Nanobody substitutions against a Bacteroidota thiol-disulfide isomerase

Target, a thiol-disulfide isomerase from Bacteroidota (possibly one domain of it): MKLLSIFFLSFFLSGNTWVLDINQAESVAKENHKYILINFSGSDWCGPCIRTHKEIFEKEAFENYADKNLVLVRADFPRLKKNQLPTEQLKKNNELAVKYNPEGDFPLTVLTDEDGKVIKEWKGFPNCSSEDFVKQVTDAIR

Starting nanobody, numbered sequentially along the chain: DVQLQESGGGLVQAGGSLRLSCAASGSVDSLNAIGWWRQAPGKEREFVARILGGNLKALADSVKGRFTISIDSAENTLALQMNRLKPEDTAVYYCFASSRGSYWGQGTQVTVSS

Predicted starting complex, target first:
């Protein structure tokens, strides 16, 4: 695993690893029989996206559950010139958004099976605790 | 709140072209997304094209190569250039925008006759 690419493209160095490539995520999910959680975010302009990360994804309840049960995919769309992603990464994020986020909702969180089939979506801030979010994920998988 | 107003719909023969416009009450450059969906009679609303974050374009596979989406920042409008129109392009075309919420225009009818 290339540690360098994870660190350059992730804002969650002390928490779970967020994968930046959906094909890699599907391969990992199939090999380990995990579900995939995709988050579409605007890291430098979207207040509700920042709130979702702080109040749900960075909490211990979600981190512990995700470590064992999910492959996490981040699709970020920064606006500031200093935060621009590599062209190829932005193209991957855009193509992923065509498939899963055609309306351009921010944030959008999508739960899929290991083949990328949509199970559940959360449009905007999920409006619940991290514990309640984990419960919604577990209920949707059953 | 973002208010959206479509224009440019109409009747056209197959193979023809139309240009749709969408005027927005706020700056189009500041929206999360702005784009077009369409709904044919008896069908669900379907994605056509959008611009994300002011410059990232995407089009549905069914319209790639025929439709072009663009923003005119000076006129603060979104445009959809539709070329080589087919009867299956017949639908009500809705402008949409995403910012703090989702906002939709009233729709403009496009009818393509054979």
């Amino acid at each position: 695993m290339k540690l360098l690419s994870i660190f350059f493209l992730s804002f969650f160095l002390s928490g779970n690893t967020w994968v930046l490539d959906i094909n890699q995520a599907e391969s990992v999910a199939k090999e380990n029989h995990k579900y995939i959680l995709i988050n579409f975010s605007g890291s430098d302009w979207c207040g509700p996206c920042i709130r979702t990360h702080k109040e749900i994804f960075e909490k211990e309840a979600f981190e512990n559950y995700a470590d064992k049960n999910l492959v996490l995919v981040r699709a970020d769309f920064p606006r500031l010139k200093k935060n621009q992603l590599p062209t190829e990464q932005l193209k991957k994020n855009n193509e992923l958004a065509v498939k899963y986020n055609p309306e351009g909702d921010f944030p959008l969180t999508v739960l899929t099976d290991e083949d990328g089939k949509v199970i559940k979506e959360w449009k905007g801030f999920p409006n619940c605790s991290s514990e309640d979010f984990v419960k919604q994920v577990t209920d949707a998988i059953r | 709140d973002v208010q959206l107003q479509e224009s440019g719909g109409g009747l056209v023969q197959a193979g023809g072209s139309l240009r749709l416009s969408c005027a927005a009450s706020g700056s189009v450059d500041s929206l999360n997304a702005i784009g077009w969906w369409r709904q044919a009679p008896g069908k669900e609303r379907e994605f056509v094209a959008r611009i994300l974050g002011g410059n990232l374009k995407a089009l549905a596979d069914s319209v790639k190569g025929r439709f072009t989406i663009s923003i005119d920042s000076a006129e603060n409008t979104l445009a959809l250039q539709m070329n080589r129109l087919k009867p299956e392009d017949t639908a009500v075309y809705y402008c949409f925008a995403s910012s703090r919420g989702s906002y939709w225009g009233q729709g403009t009818q496009v009818t393509v006759s054979s």

All structures and outcomes described here were computed, and none has been confirmed by experiment.

1. The substitution S30N, in CDR1, scored about level with the starting nanobody. Ser30 had only grazed the target's Arg79, and Asn30 made no lasting contact. Exchanging small polar residues at the rim apparently mattered little, and the starting sequence remained the working design.

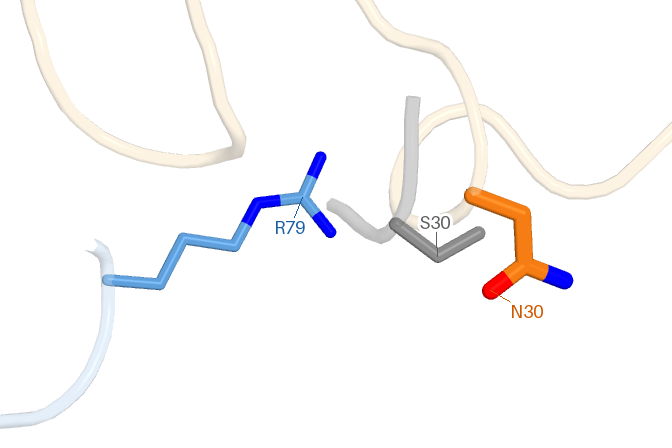
S30N beside target Arg79, with the old side chain in gray, the new one in orange and the target in blue. The close-ups each come from a single predicted structure, whose polar contacts are dashed; the text goes by what most predictions agree on, which may be fewer bonds.

2. R50Y, in CDR2, ranked neither better nor worse than the working design and was not kept. Arg50 had formed a hydrogen bond to Asn94 on a target helix. The tyrosine instead bonded to the backbone of target Ala97 and Asn101 and lay against Asn101 and Pro102. These new contacts may have roughly repaid the loss of the old one.

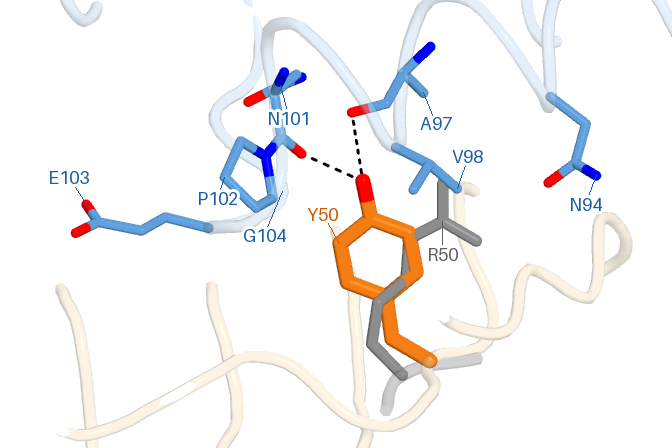
R50Y with target Asn94, Ala97, Asn101 and Pro102.

3. The CDR1 substitution A33R was predicted to destabilize the complex greatly. Ala33 had rested against Gly104 in a target loop, whereas the arginine candidate could not be placed reliably on the target. Glycine lets a partner come very close to the main chain, so there was probably little room for a long, charged residue. Alanine stayed.

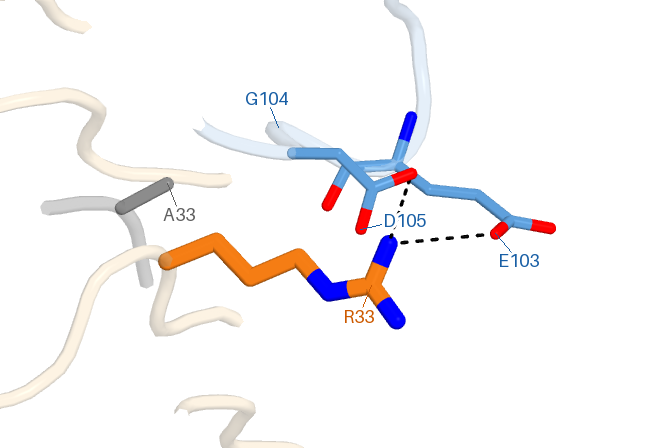
A33R with target Glu103, Gly104 and Asp105.

4. With G53L in CDR2, the candidate scored far above the working design. Gly53, lacking a side chain, had merely brushed the target's Arg79. Leu53 nestled against Trp45, Phe77 and Phe106, aromatic loop residues that lie far apart in the target's sequence but together in its fold. Covering their rings with a branched hydrocarbon plausibly added close packing and shielded nonpolar surface from water. This candidate became the working design.

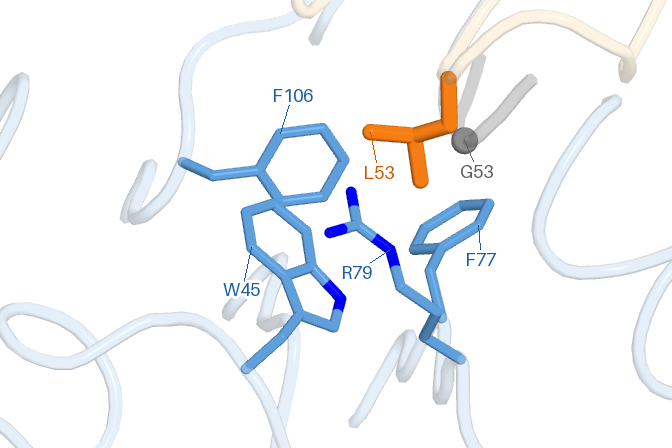
G53L with target Trp45, Phe77, Arg79 and Phe106.

5. L53S changed the same position again and ranked far worse. Where leucine had engaged the target's aromatic cluster, serine made only glancing contact with Trp45 and Arg79. Like glycine, it offers little nonpolar surface, which suggests that leucine's advantage came from hydrophobic bulk and not simply from having a side chain. Leu53 was retained.

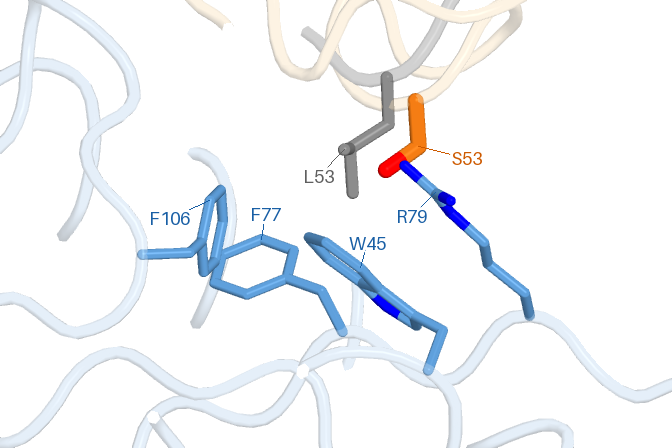
L53S with target Trp45, Phe77, Arg79 and Phe106.

6. The candidate carrying R50K in CDR2 was expected to be a much weaker binder and was dropped. Arg50 had donated a hydrogen bond to target Asn94, but with lysine no dependable binding arrangement emerged. Lysine keeps the positive charge while lacking arginine's flat guanidinium group. Since tyrosine had given up the same bond at no evident cost, the contacts do not explain so large a decline.

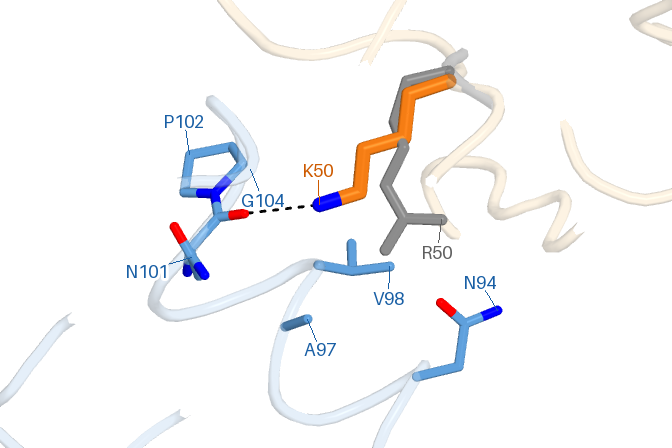
R50K with target Asn94, Ala97, Val98, Asn101 and Pro102.

7. L52D, also in CDR2, scored far below the working design. Leu52 had lain against target Phe77 and Phe106, sharing those rings with its neighbor Leu53, and the aspartate candidate had no well-defined position on the target. A carboxylate is costly to strip of water, and phenylalanine rings offer little in return, which probably contributed to the result. Leucine stayed in place.

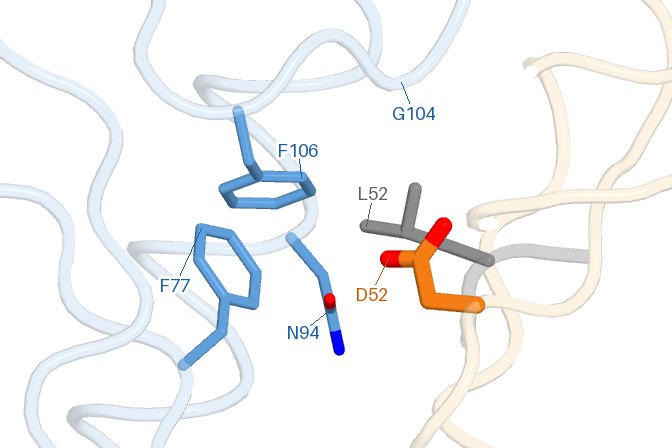
L52D with target Phe77, Asn94, Gly104 and Phe106.

8. In CDR3, S102F ranked worse and was not carried forward. In the working design, Ser102 made only light contact with the target's Glu103 and Asp105. Phenylalanine leaned on Glu103, but its ring has no hydrogen-bond donor for either carboxylate. A wholly nonpolar side chain may have hindered the hydration of this acidic patch without compensating for it.

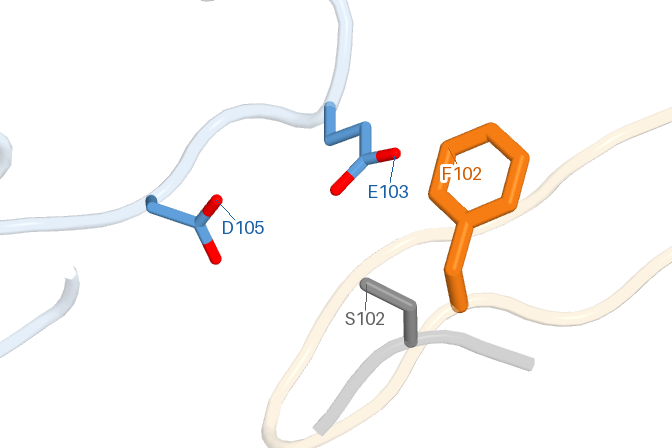
S102F with target Glu103 and Asp105.

9. V28I, in CDR1, was predicted to leave the stability of the complex essentially unchanged. Neither valine nor the slightly larger isoleucine kept up any contact with the target, consistent with a conservative exchange outside the interface. The working design kept Val28.

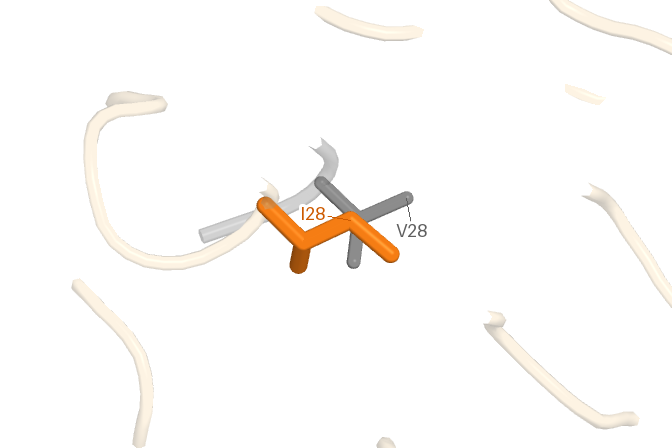
V28I, with no target residue near enough to be drawn.

10. The CDR2 substitution L52G gave a candidate expected to bind much more weakly. It removed the side chain that had covered target Phe77 and Phe106, and the resulting complex could not be modelled with confidence. Glycine adds no charge, so the simplest reading of this result and L52D together is that leucine's nonpolar packing was itself needed. Leu52 was again retained.

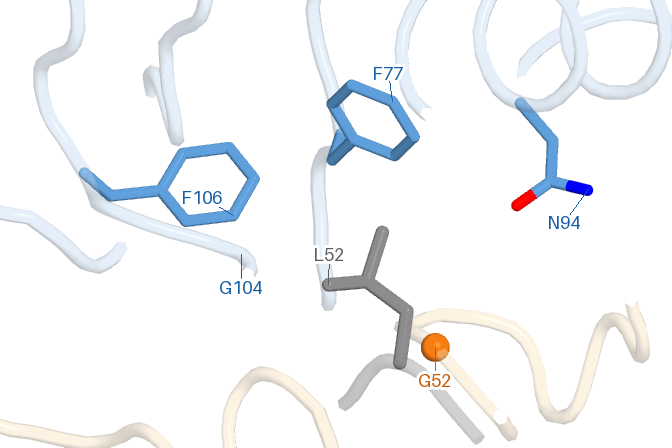
L52G with target Phe77, Asn94, Gly104 and Phe106.

11. A58I, at the end of CDR2, ranked far worse than the working design and was set aside. Ala58 had just reached Asn94 and Val98 on the target helix, while the isoleucine candidate's placement was uncertain. Light contact need not mean spare room. The adjacent nanobody residue, Lys57, bonded to Asn94 through its backbone, and a bulky, beta-branched neighbor could have obstructed that close approach.

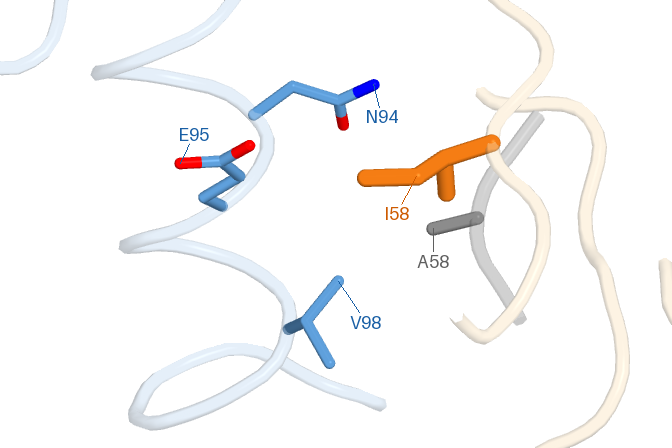
A58I with target Asn94, Glu95 and Val98.

12. S98E, in CDR3, was predicted to destabilize the complex. Ser98 had formed hydrogen bonds to the backbone of target Glu103 and Gly104. Glutamate lost these and pressed against Asp105, bringing like charges together. Repulsion and the poorer fit of a longer side chain were both likely causes, and serine was kept.

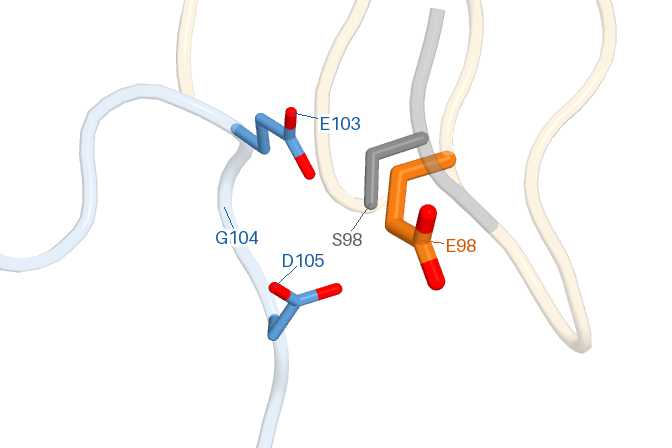
S98E with target Glu103, Gly104 and Asp105.

13. The candidate with S102Y in CDR3 scored above the working design. Serine had only skimmed target Glu103 and Asp105, whereas tyrosine lay against both and formed hydrogen bonds to Asp105 and to Lys123, on a target strand. Elsewhere, the nanobody's Asn32 gained a hydrogen bond to the backbone of target Gly104. Phenylalanine had supplied the same ring and ranked worse, so the benefit probably depended on the hydroxyl, which can both donate and accept hydrogen bonds. S102Y joined G53L in the working design.

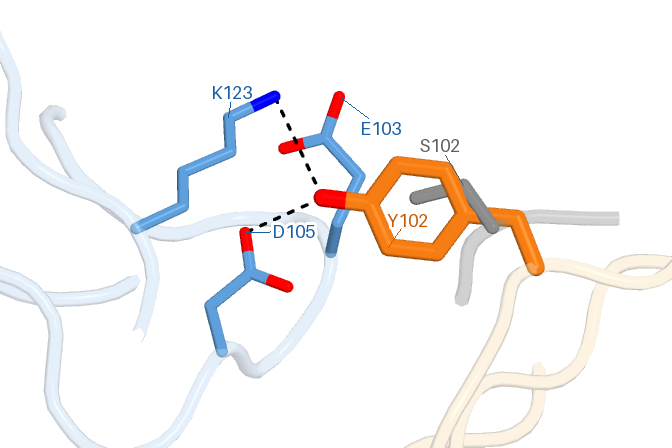
S102Y with target Glu103, Asp105 and Lys123.

14. R50Q, in CDR2, ranked about the same as the working design, which kept its arginine. The hydrogen bond to target Asn94 disappeared, and glutamine made only faint contact with Asn101 and Pro102. With little gained to offset that loss, neither the bond nor the positive charge appeared essential. Why lysine had fared so poorly remained unexplained.

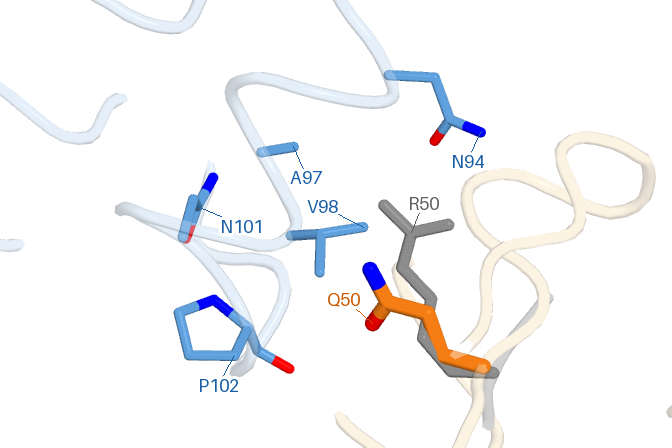
R50Q with target Asn94, Ala97, Val98, Asn101 and Pro102.

15. A much weaker binder was expected from A33D in CDR1, and it was not adopted. Ala33 now lightly touched target Glu103 and Gly104, and the aspartate candidate yielded no trustworthy bound structure. An acid could have been repelled by this acidic loop. However, positively charged arginine had also ranked far worse, so crowding or the burial of either charge is the more general explanation.

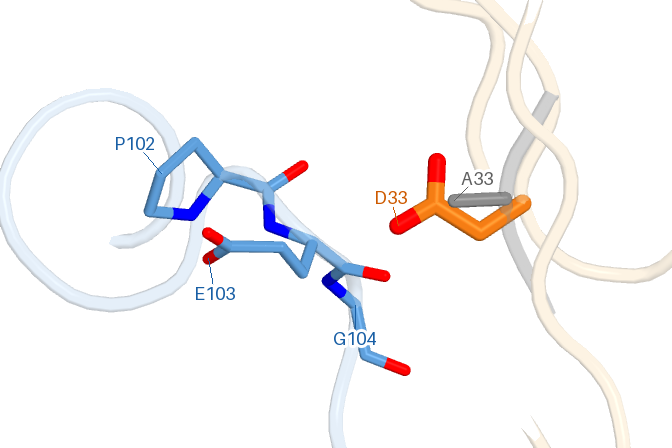
A33D laid onto the earlier design's pose, with target Pro102, Glu103 and Gly104.

16. The CDR3 substitution S98H scored far below the working design. Ser98 had bonded to the backbone of target Glu103. Histidine bonded to the backbone of both Glu103 and Gly104 and rested against Glu103 and Asp105, but the nanobody's Tyr102 lost its hydrogen bond to target Lys123. As with glutamate, a larger residue seemed to fit poorly, here gaining local contacts at a neighbor's expense. Ser98 stayed.

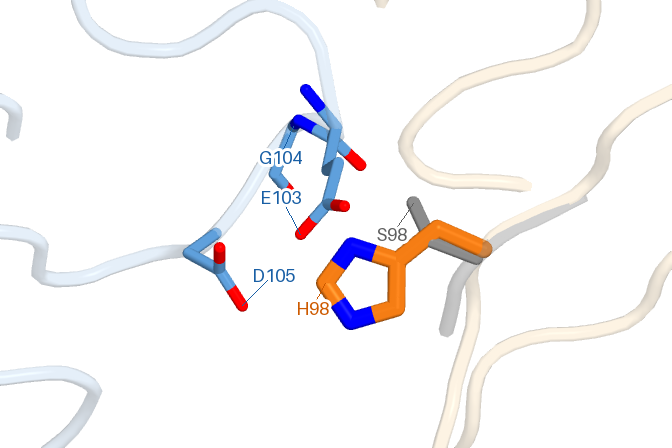
S98H with target Glu103, Gly104 and Asp105.

17. A58G, in CDR2, was predicted to stabilize the complex. Glycine, like alanine, only grazed target Asn94 and Val98. The gains appeared in the nanobody framework, where Trp37 now met target Glu103 and Phe47 met target Pro102. Taken with the isoleucine result, this suggests that less bulk, or a more flexible backbone, let the framework settle closer to the target. A58G was carried forward.

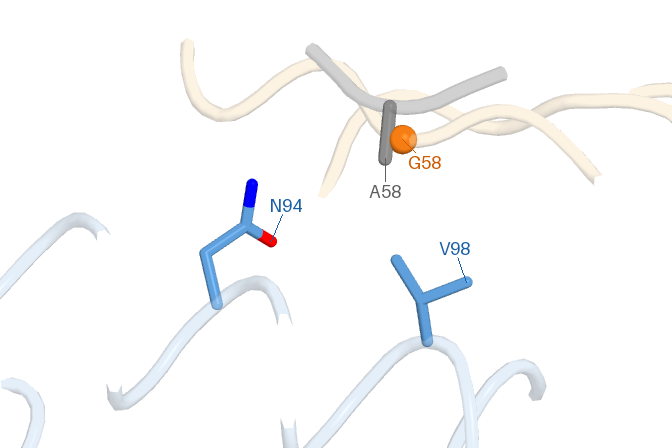
A58G with target Asn94 and Val98.

The best design overall combined G53L, S102Y and A58G. It ranked far better than the starting nanobody, and its interface was predicted with confidence.

Final sequence: DVQLQESGGGLVQAGGSLRLSCAASGSVDSLNAIGWWRQAPGKEREFVARILLGNLKGLADSVKGRFTISIDSAENTLALQMNRLKPEDTAVYYCFASSRGYYWGQGTQVTVSS

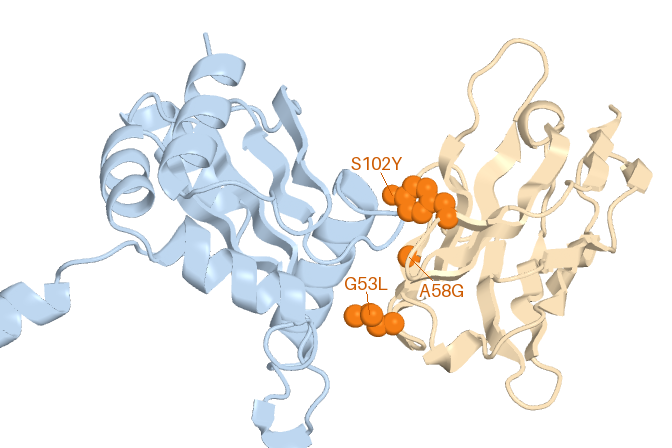
The whole final complex, with the target in pale blue, the nanobody in pale orange and the side chains that differ from the start as orange spheres.

The predictions favor a binder that covers the target's aromatic cluster of Trp45, Phe77 and Phe106 with nonpolar side chains. Leucines at nanobody positions 52 and 53 filled this role, while Leu56, which was never varied, extended the patch to target Leu90. Glycine or a small polar or acidic residue in place of Leu52 or Leu53 was strongly disfavored wherever tried.

Along the target loop from Pro102 to Asp105, the predictions favor well-placed, uncharged hydrogen-bonding groups on the binder. These were a compact serine at 98, and a tyrosine at 102 whose hydroxyl could reach target Asp105 and Lys123. The nanobody's Asn32, Trp37, Phe47 and Phe96 also engaged this loop, though no alternatives were tested.

Where the partners appear to approach closely, the predictions favor small binder residues, with alanine at 33 and glycine at 58. Position 50 tolerated arginine, tyrosine or glutamine. The choices predicted to be worth avoiding are lysine at 50, charged residues at 33, bulk at 58, larger side chains at 98, and a ring without its hydroxyl at 102.